Client: My starting design is a nanobody against glycine cleavage system protein H from Lactobacillaceae, with both chains numbered sequentially.

Target: MINMAGTIDDSRYFWKARATDGNFRIGLSDAAREEFGEISSVTFSTSDKEIRDGHDFLTLESPNTVSDTTVLHSPESGEVVRFHTELLYQPDLINSADRNKNWIVEVY

Nanobody: QVQLQESGGGLVQPGGSLRLSCAASGSISSLDAVGWYRQPPGKQREWVATILNSGETLYADSVKGRFAISRDNAKNTVYLQMNDLKPEDTAVYYCNAIKGLFRSWGQGTQVTVSS

Co-folded model of the target and the binder:
């Protein structure tokens, strides 16, 4: 996805799909897992009410970066239904290819 | 935010045991989870173990069967019992606490496993 407004565009690191309740889930893509390797921690870098396109969203610790951490920016704007808070204490969920495990946030 | 202080680190021979403590400034029964991470020399910090508010415990594969996490709510303390220690367990061990989206870290305690 090409960003024409100068906003940081991390959209390639995320998938989006409609959830069974009619909301949308955003999760970590296969491309992100391939690029970053095994993620050892996940921290949310956004508010509990909304995500904003190009703003700080997720902080990851992984072995495949120059630094210890990578900040990923939200791929879109939206109102948060819920975060996948289990990622904070069970980070192996985000390393799974299963979209029921690697989702990050559900939005309206 | 809760403040956390780790203790119990030290030098131990391979095959030895240590128990780490994480004392919290507030009630640990109000937290969603308390856990341990570690940072080996020259490596990124990695998850070790978590105890949930429910009492359920979770472990990284590398420590399963050797480490045990527990808590004492009356003392506002979480413990990590580390048995059968190996040189690769050498790291700074960090306690962390989760409430909602917020994560709090302690300052860390050094564990060195050396023959």
């Amino acid at each position: 996805m090409i960003n024409m407004a100068g906003t940081i565009d991390d959209s390639r690191y995320f998938w989006k799909a409609r959830a069974t309740d009619g909301n949308f889930r955003i999760g970590l893509s296969d491309a992100a897992r391939e690029e970053f390797g095994e993620i050892s921690s996940v921290t949310f870098s956004t508010s509990d009410k909304e995500i904003r396109d190009g703003h700080d969203f997720l902080t990851l610790e992984s072995p495949n970066t120059v630094s210890d951490t990578t900040v990923l920016h939200s791929p879109e704007s939206g109102e948060v239904v819920r975060f996948h808070t289990e990622l904070l204490y069970q980070p192996d969920l985000i390393n799974s290819a299963d979209r029921n495990k690697n989702w990050i946030v559900e939005v309206y | 935010q809760v403040q956390l202080q780790e203790s119990g680190g030290g030098l131990v021979q391979p095959g030895g045991s240590l128990r780490l403590s994480c004392a919290a400034s507030g009630s640990i029964s109000s937290l969603d989870a308390v856990g341990w991470y570690r940072q080996p020399p020259g490596k990124q910090r990695e998850w070790v173990a978590t105890i949930l508010n429910s009492g359920e415990t979770l472990y990284a594969d590398s420590v399963k069967g050797r480490f045990a996490i527990s808590r004492d709510n009356a003392k506002n303390t979480v413990y990590l019992q580390m048995n059968d220690l190996k040189p690769e367990d050498t790291a700074v061990y960090y306690c962390n606490a989760i409430k909602g989206l917020f994560r709090s870290w302690g300052q860390g305690t050094q564990v060195t496993v050396s023959s």

How does it sit?

Consultant: All structures and binding effects here are computed, not measured. The nanobody's Ala33, Thr50, Leu52 and Leu58 gather around Tyr89 on a target helix, while Ile98 and Arg103 of CDR3 meet the neighboring target Leu88. Leu101 reaches target Phe44 and Phe83. The framework contributes too: Trp47 lies against target Pro91, and Arg45 forms a salt bridge with target Glu61. This design is our first reference.

Client: What about L58W, L101Y and R103L together?

Consultant: In CDR2, Leu58 touches target Tyr89 and Gln90. In CDR3, Leu101 contacts target Phe44, Asp48 and Phe83, and Arg103 hydrogen-bonds to the backbone of target Val42 and Leu88. The mutant is predicted to be highly damaging, with no reliable pose. Losing arginine's hydrogen bonds may matter, but so may the added rings.

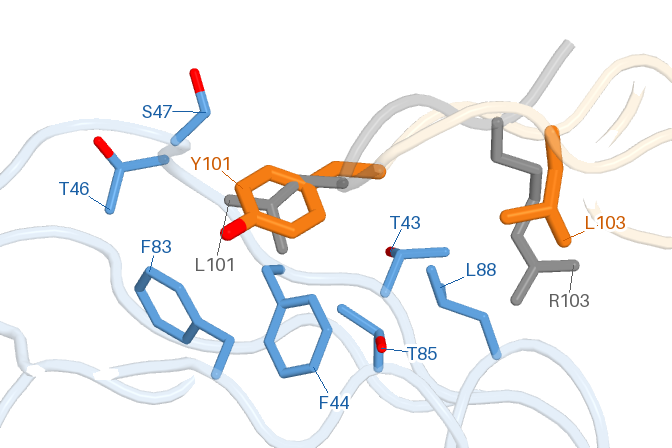
L101Y and R103L near target Thr43, Phe44 and Leu88, with old side chains gray, new ones orange and target residues blue. Here and below, any dashes link polar atoms that lie close in one sampled model; the discussion ignores those that don't recur across predictions.

Client: And T50I, G100W and L101W?

Consultant: Thr50 in CDR2 rests against target Tyr89 and hydrogen-bonds to its backbone. Gly100 in CDR3 grazes target Thr85 and Leu88, next to Leu101. This combination underperforms badly in silico, and its placement is uncertain. Isoleucine lacks threonine's hydroxyl, and adjacent tryptophans may crowd the loop.

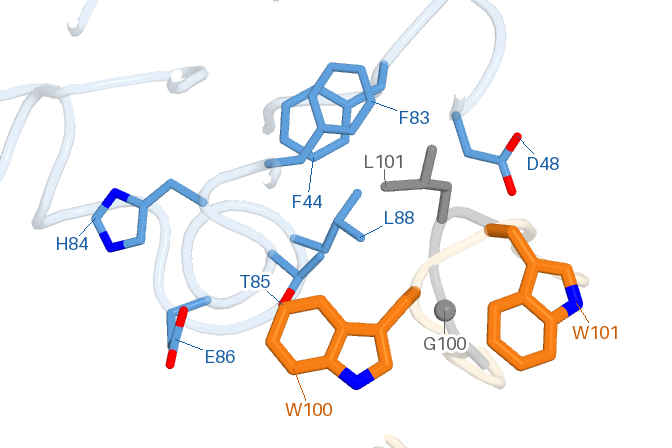
L101W and G100W laid onto the earlier pose, near target Phe44, Phe83 and Thr85.

Client: How do L52I, L58E and G100T fare?

Consultant: Both CDR2 leucines lean on target Tyr89, while Gly100 makes only glancing contact. The set is predicted to weaken binding sharply. No dependable pose emerges, so I can only suspect that a charge beside the ring, or branching in the loops, fits poorly.

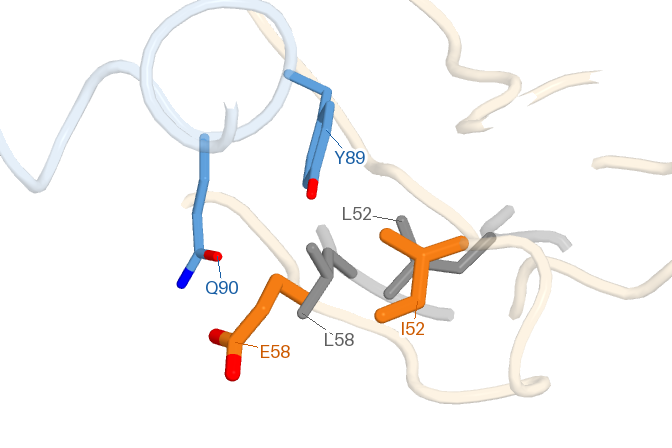
L58E and L52I beside target Tyr89 and Gln90.

Client: What does L52R do alone?

Consultant: It replaces one of those leucines against target Tyr89, and is predicted to be beneficial. Arg52 keeps the ring contact and adds a salt bridge to target Glu86, although the nanobody's Tyr37 loses a hydrogen bond to the target Leu88 backbone. Arginine probably suits this spot because its long stem can pack while its tip reaches the acid. This becomes the reference.

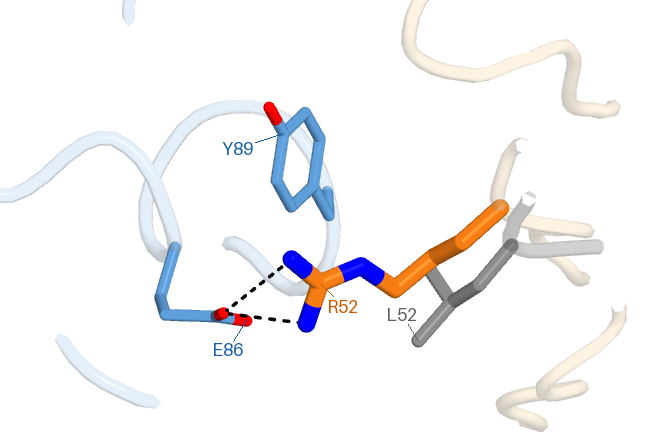
L52R with target Glu86 and Tyr89.

Client: Suppose we add I98L, G100I and R103L.

Consultant: Ile98 sits against target Leu88 and Tyr89, Gly100 brushes Leu88, and Arg103 binds the target backbone. The mutant is far inferior by the score. Leu98 keeps similar contacts and Ile100 gains little, but Leu103 cannot make arginine's hydrogen bonds, and Arg52 loses its salt bridge. Those polar losses plausibly contribute, though no mutation is isolated.

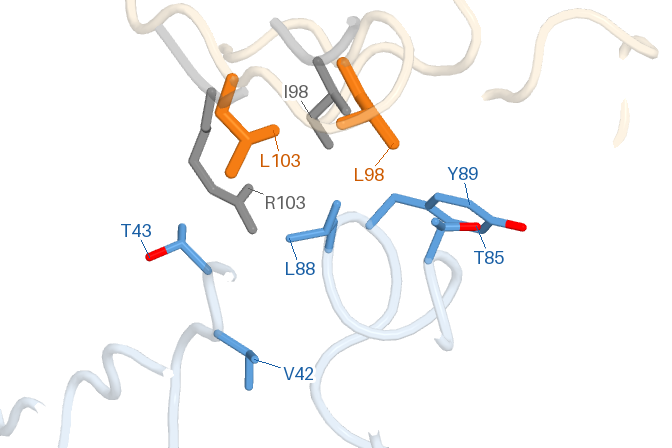
R103L and I98L near target Val42, Thr43, Leu88 and Tyr89.

Client: What about R52V, E56R and F102R?

Consultant: Arg52 contacts target Glu86 and Tyr89, whereas Glu56 in CDR2 and Phe102 in CDR3 have no lasting partner. Together these mutations are predicted to strengthen binding. Val52 covers the tyrosine, Arg56 takes over the salt bridge, and Arg103 gains a hydrogen bond to target Thr43. Arg102 makes no steady contact. Splitting packing and charge pairing between two residues may help, as may removing an acid near target Glu86. All three carry into the new reference.

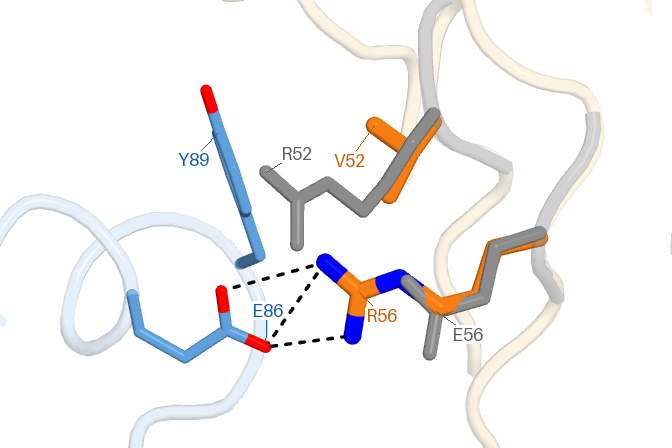
R52V and E56R with target Glu86 and Tyr89.

Client: And T57I?

Consultant: Thr57, in CDR2, has no persistent target contact. The mutation is predicted to be neutral. Isoleucine finds no partner either, which probably explains the indifference, and the reference keeps threonine.

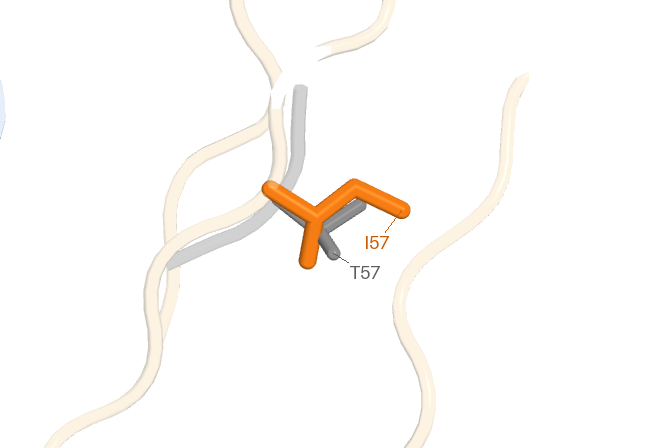
T57I, with no target residue close enough to be drawn.

Client: What happens with T50W?

Consultant: Thr50 both touches target Tyr89 and bonds to its backbone. Tryptophan is predicted to be strongly deleterious. It retains both interactions, but the nanobody's Trp47 loses its hold on the target Tyr89 backbone and Gln90, and Leu58 comes off Tyr89. The large ring seems to displace its neighbors.

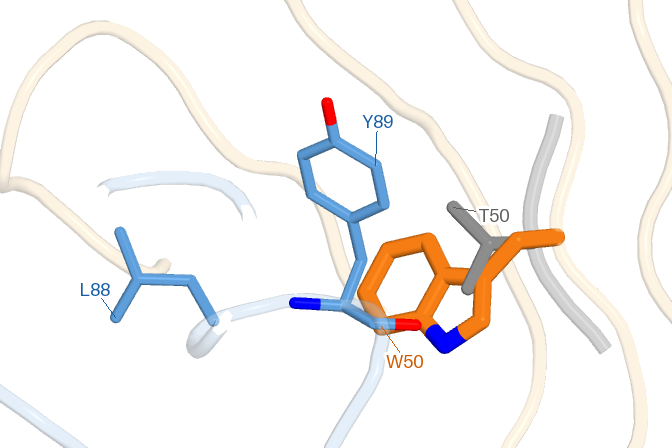
T50W beside target Leu88 and Tyr89.

Client: And the smallest residue, with T50G?

Consultant: That removes the same threonine's side chain from target Tyr89, and is predicted to weaken binding greatly. Gly50 has no steady contact, and a regained hydrogen bond from Tyr37 to the target Leu88 backbone does not compensate. With tryptophan, this suggests the position needs a compact side chain that still reaches the target.

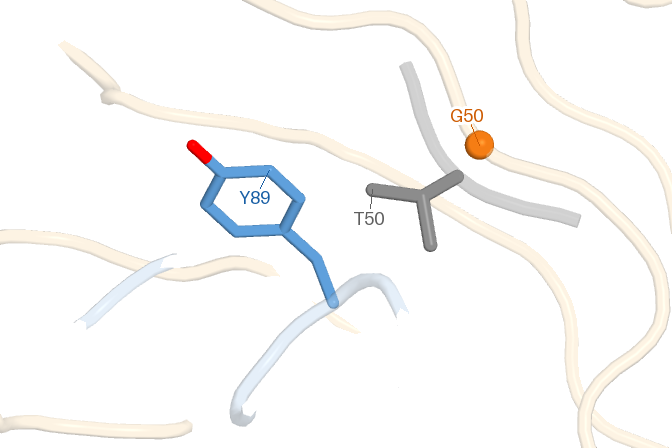
T50G beside target Tyr89.

Client: How does R56K compare with the reference?

Consultant: Arg56 pairs with target Glu86. Lysine underperforms in silico. Although still positive, it forms no lasting contact, perhaps because it lacks arginine's reach and broad, hydrogen-bonding tip.

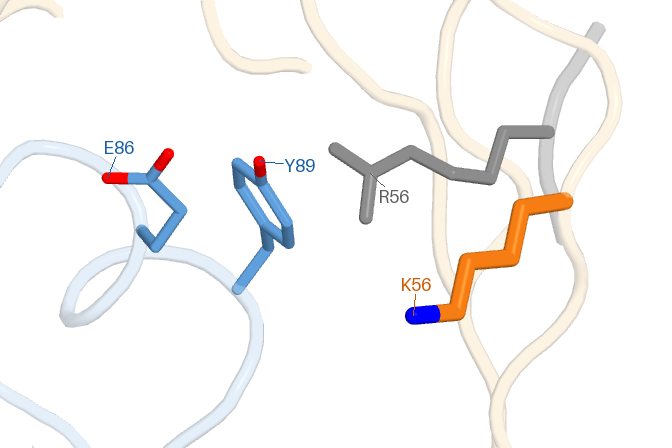
R56K near target Glu86 and Tyr89.

Client: And R56Q?

Consultant: Here the partner of target Glu86 becomes uncharged. This mutant is inferior by the score. Gln56 does not engage the target, and the nanobody's Trp47 loses contact with target Gln90. Both replacements point to the salt bridge as useful.

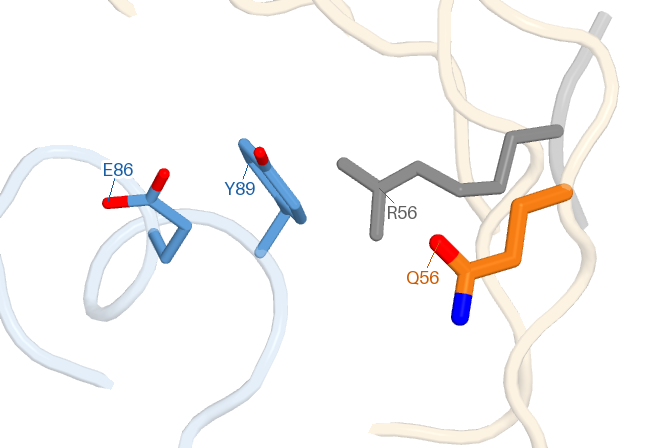
R56Q near target Glu86 and Tyr89.

Client: What about D32A, T50L and R103K?

Consultant: Asp32 in CDR1 skims target Tyr89, Thr50 bonds to that residue's backbone, and Arg103 bonds to target Val42, Thr43 and Leu88. The trio is predicted to be severely damaging, and no convincing pose results. Leucine has no hydroxyl and lysine has fewer hydrogen-bond donors than arginine, so either could be responsible.

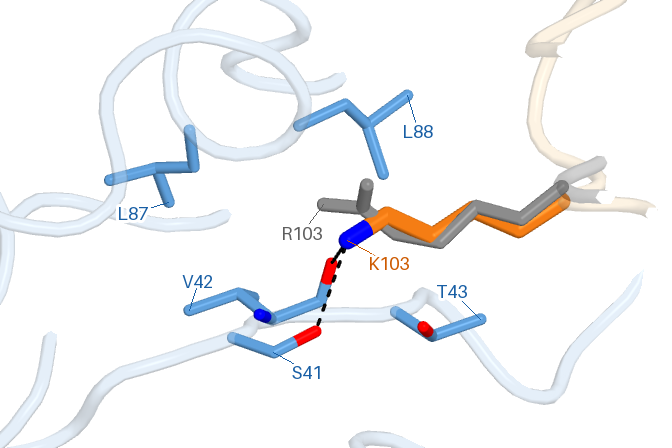
R103K near target Val42, Thr43 and Leu88.

Client: What does L101H do?

Consultant: Leu101 lies against target Phe44, Asp48 and Phe83. Histidine is predicted to be advantageous. It keeps both phenylalanine contacts, trades target Asp48 for Ser47, and hydrogen-bonds to the target Thr46 backbone. A ring with polar nitrogens plausibly suits an aromatic patch bordered by a polar loop. The reference now includes His101.

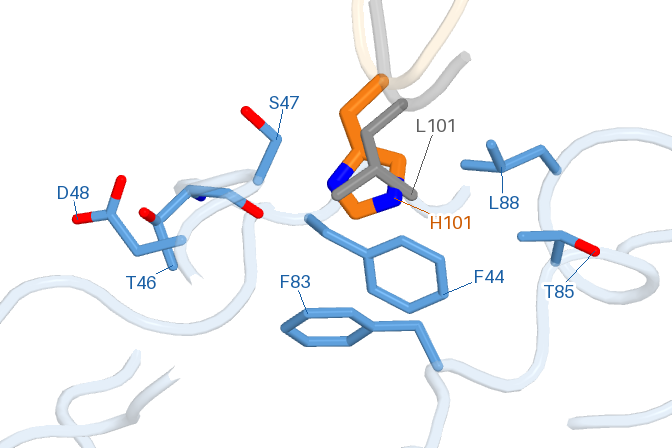
L101H among target Phe44, Thr46, Ser47 and Phe83.

Client: And I98Y on top of that?

Consultant: Ile98 nestles against target Leu88 and Tyr89. Tyrosine is predicted to be very deleterious, leaving no trustworthy pose. There may be too little room for a ring against this helix.

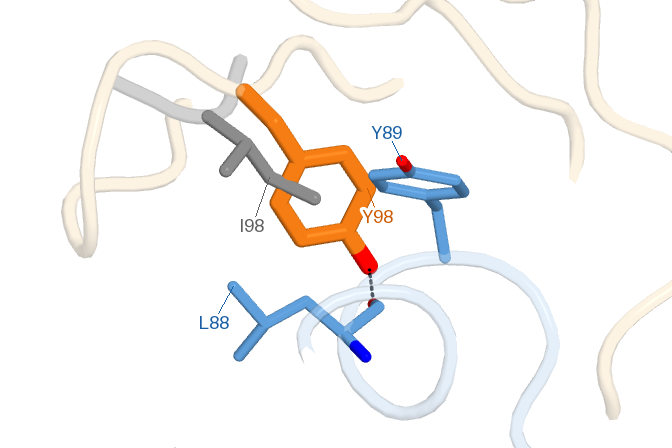
I98Y beside target Leu88 and Tyr89.

Client: How about D32G, R56Q and I98L?

Consultant: These alter Asp32 at the edge of target Tyr89, Arg56 opposite target Glu86, and Ile98 against the helix. The mutant underperforms by a wide margin in silico. Gly32 and Gln56 have no stable contacts, while Leu98 still meets target Leu88 and Tyr89. R56Q alone was milder on the previous reference, so the other mutations probably add a cost that the contacts do not reveal.

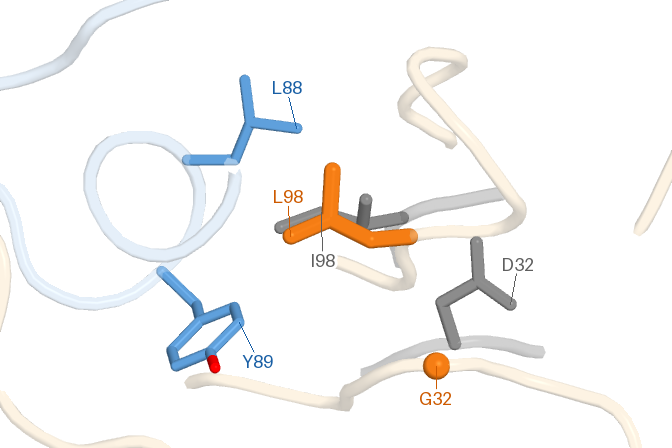
I98L and D32G near target Leu88 and Tyr89.

Client: What of L58H, H101M and R103V?

Consultant: Leu58 covers target Tyr89 and Gln90, while His101 and Arg103 both hydrogen-bond to the target backbone. These mutations are predicted to weaken binding substantially. His58 bonds to target Gln90 but leaves Tyr89, Met101 packs without a hydrogen bond, and Val103 hardly reaches target Leu88. The Arg56 salt bridge disappears too, so the damage may be shared.

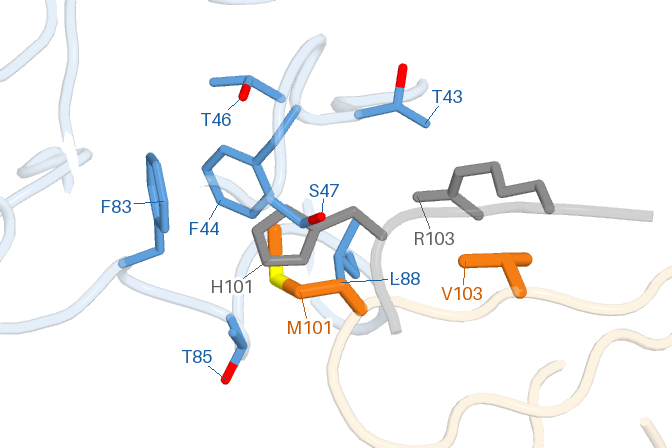
H101M and R103V near target Thr43, Phe44, Thr46 and Leu88.

Client: And H101F alone?

Consultant: His101 touches target Phe44, Ser47 and Phe83 and bonds to the Thr46 backbone. Phenylalanine is predicted to be tolerated, with essentially no change. It gives up the hydrogen bond but spreads onto target Thr85 and Leu88, so wider packing apparently offsets the loss. Histidine stays in the reference.

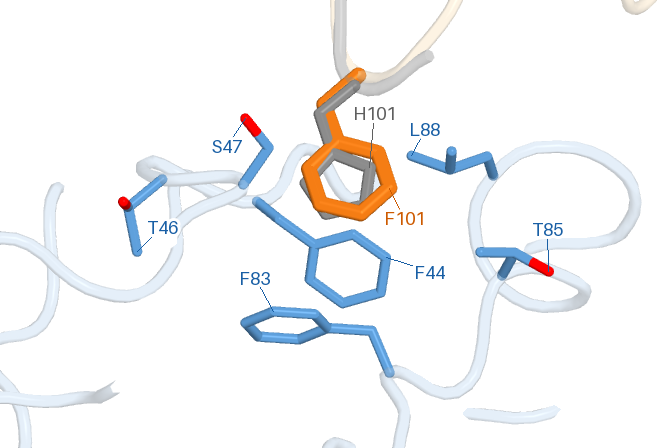
H101F among target Phe44, Phe83, Thr85 and Leu88.

Client: What about D32S, R56Y and I98V?

Consultant: Again, Asp32 grazes target Tyr89, Arg56 pairs with target Glu86, and Ile98 meets target Leu88 and Tyr89. By the score, this mutant is markedly inferior. Ser32 and Tyr56 find no steady partners, the shorter Val98 reaches only Leu88, and His101 loses its hydrogen bond. Several losses probably accumulate.

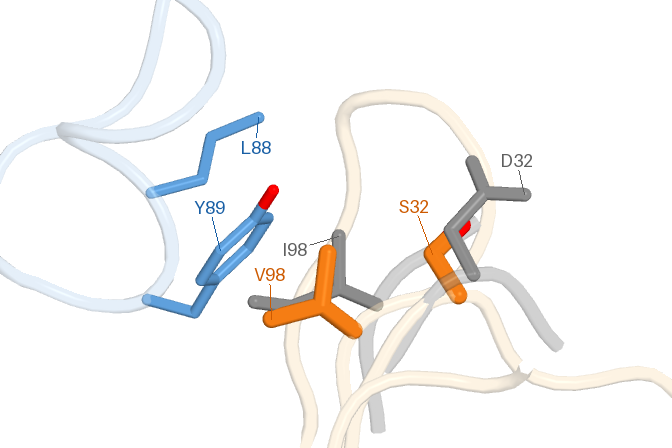
I98V and D32S near target Leu88 and Tyr89.

Client: And H101R?

Consultant: It replaces the ring lying against target Phe44 and Phe83, and is predicted to be highly deleterious. Yet Arg101 retains those contacts, bonds to the backbone of target Thr46 and Ser47, and forms a salt bridge with target Asp48. The contacts do not explain the result, though holding a flexible, charged side chain against an aromatic patch may be costly.

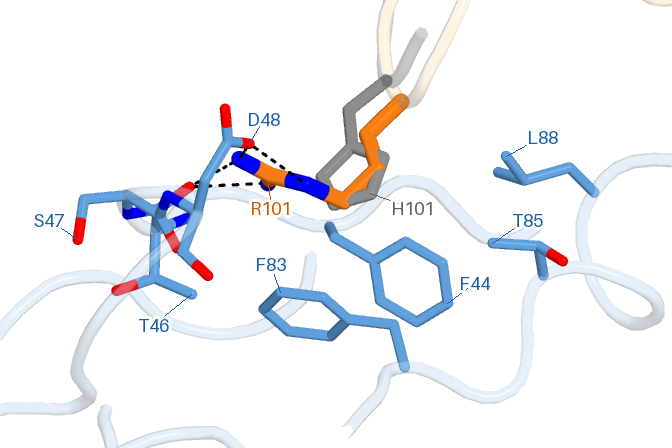
H101R near target Phe44, Thr46, Ser47 and Asp48.

Client: Which design is best overall?

Consultant: The one carrying L52V, E56R, L101H and F102R. It far outperforms the start in silico, and its interface is predicted with confidence.

Best design: QVQLQESGGGLVQPGGSLRLSCAASGSISSLDAVGWYRQPPGKQREWVATIVNSGRTLYADSVKGRFAISRDNAKNTVYLQMNDLKPEDTAVYYCNAIKGHRRSWGQGTQVTVSS

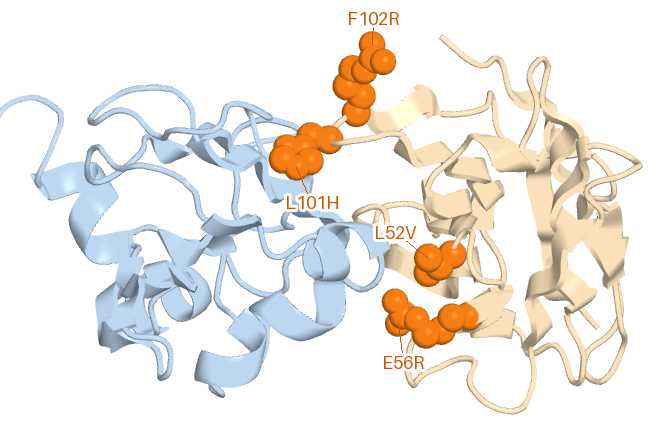
The final complex, with the target pale blue, the nanobody pale orange and side chains that differ from the start as orange spheres.

Client: So what does this target want from a binder?

Consultant: The predictions favor close packing around target Leu88 and Tyr89, supplied by the nanobody's Ala33, Val52, Leu58 and Ile98, with a compact, hydrogen-bonding threonine at 50. They favor an arginine reaching target Glu86, from position 52 or, in the best design, 56. At 101, they prefer a modest ring, histidine or phenylalanine, against target Phe44 and Phe83.

The framework's Trp47 and Arg45 hold the flanks, at target Pro91 and Glu61. Arg103 ties the target's strand to its helix and looks worth keeping, although it is only ever replaced alongside other mutations.

The predictions argue against tryptophan or glycine at 50, tyrosine at 98, lysine or glutamine at 56, and arginine at 101, where even an extra salt bridge accompanies a much poorer result.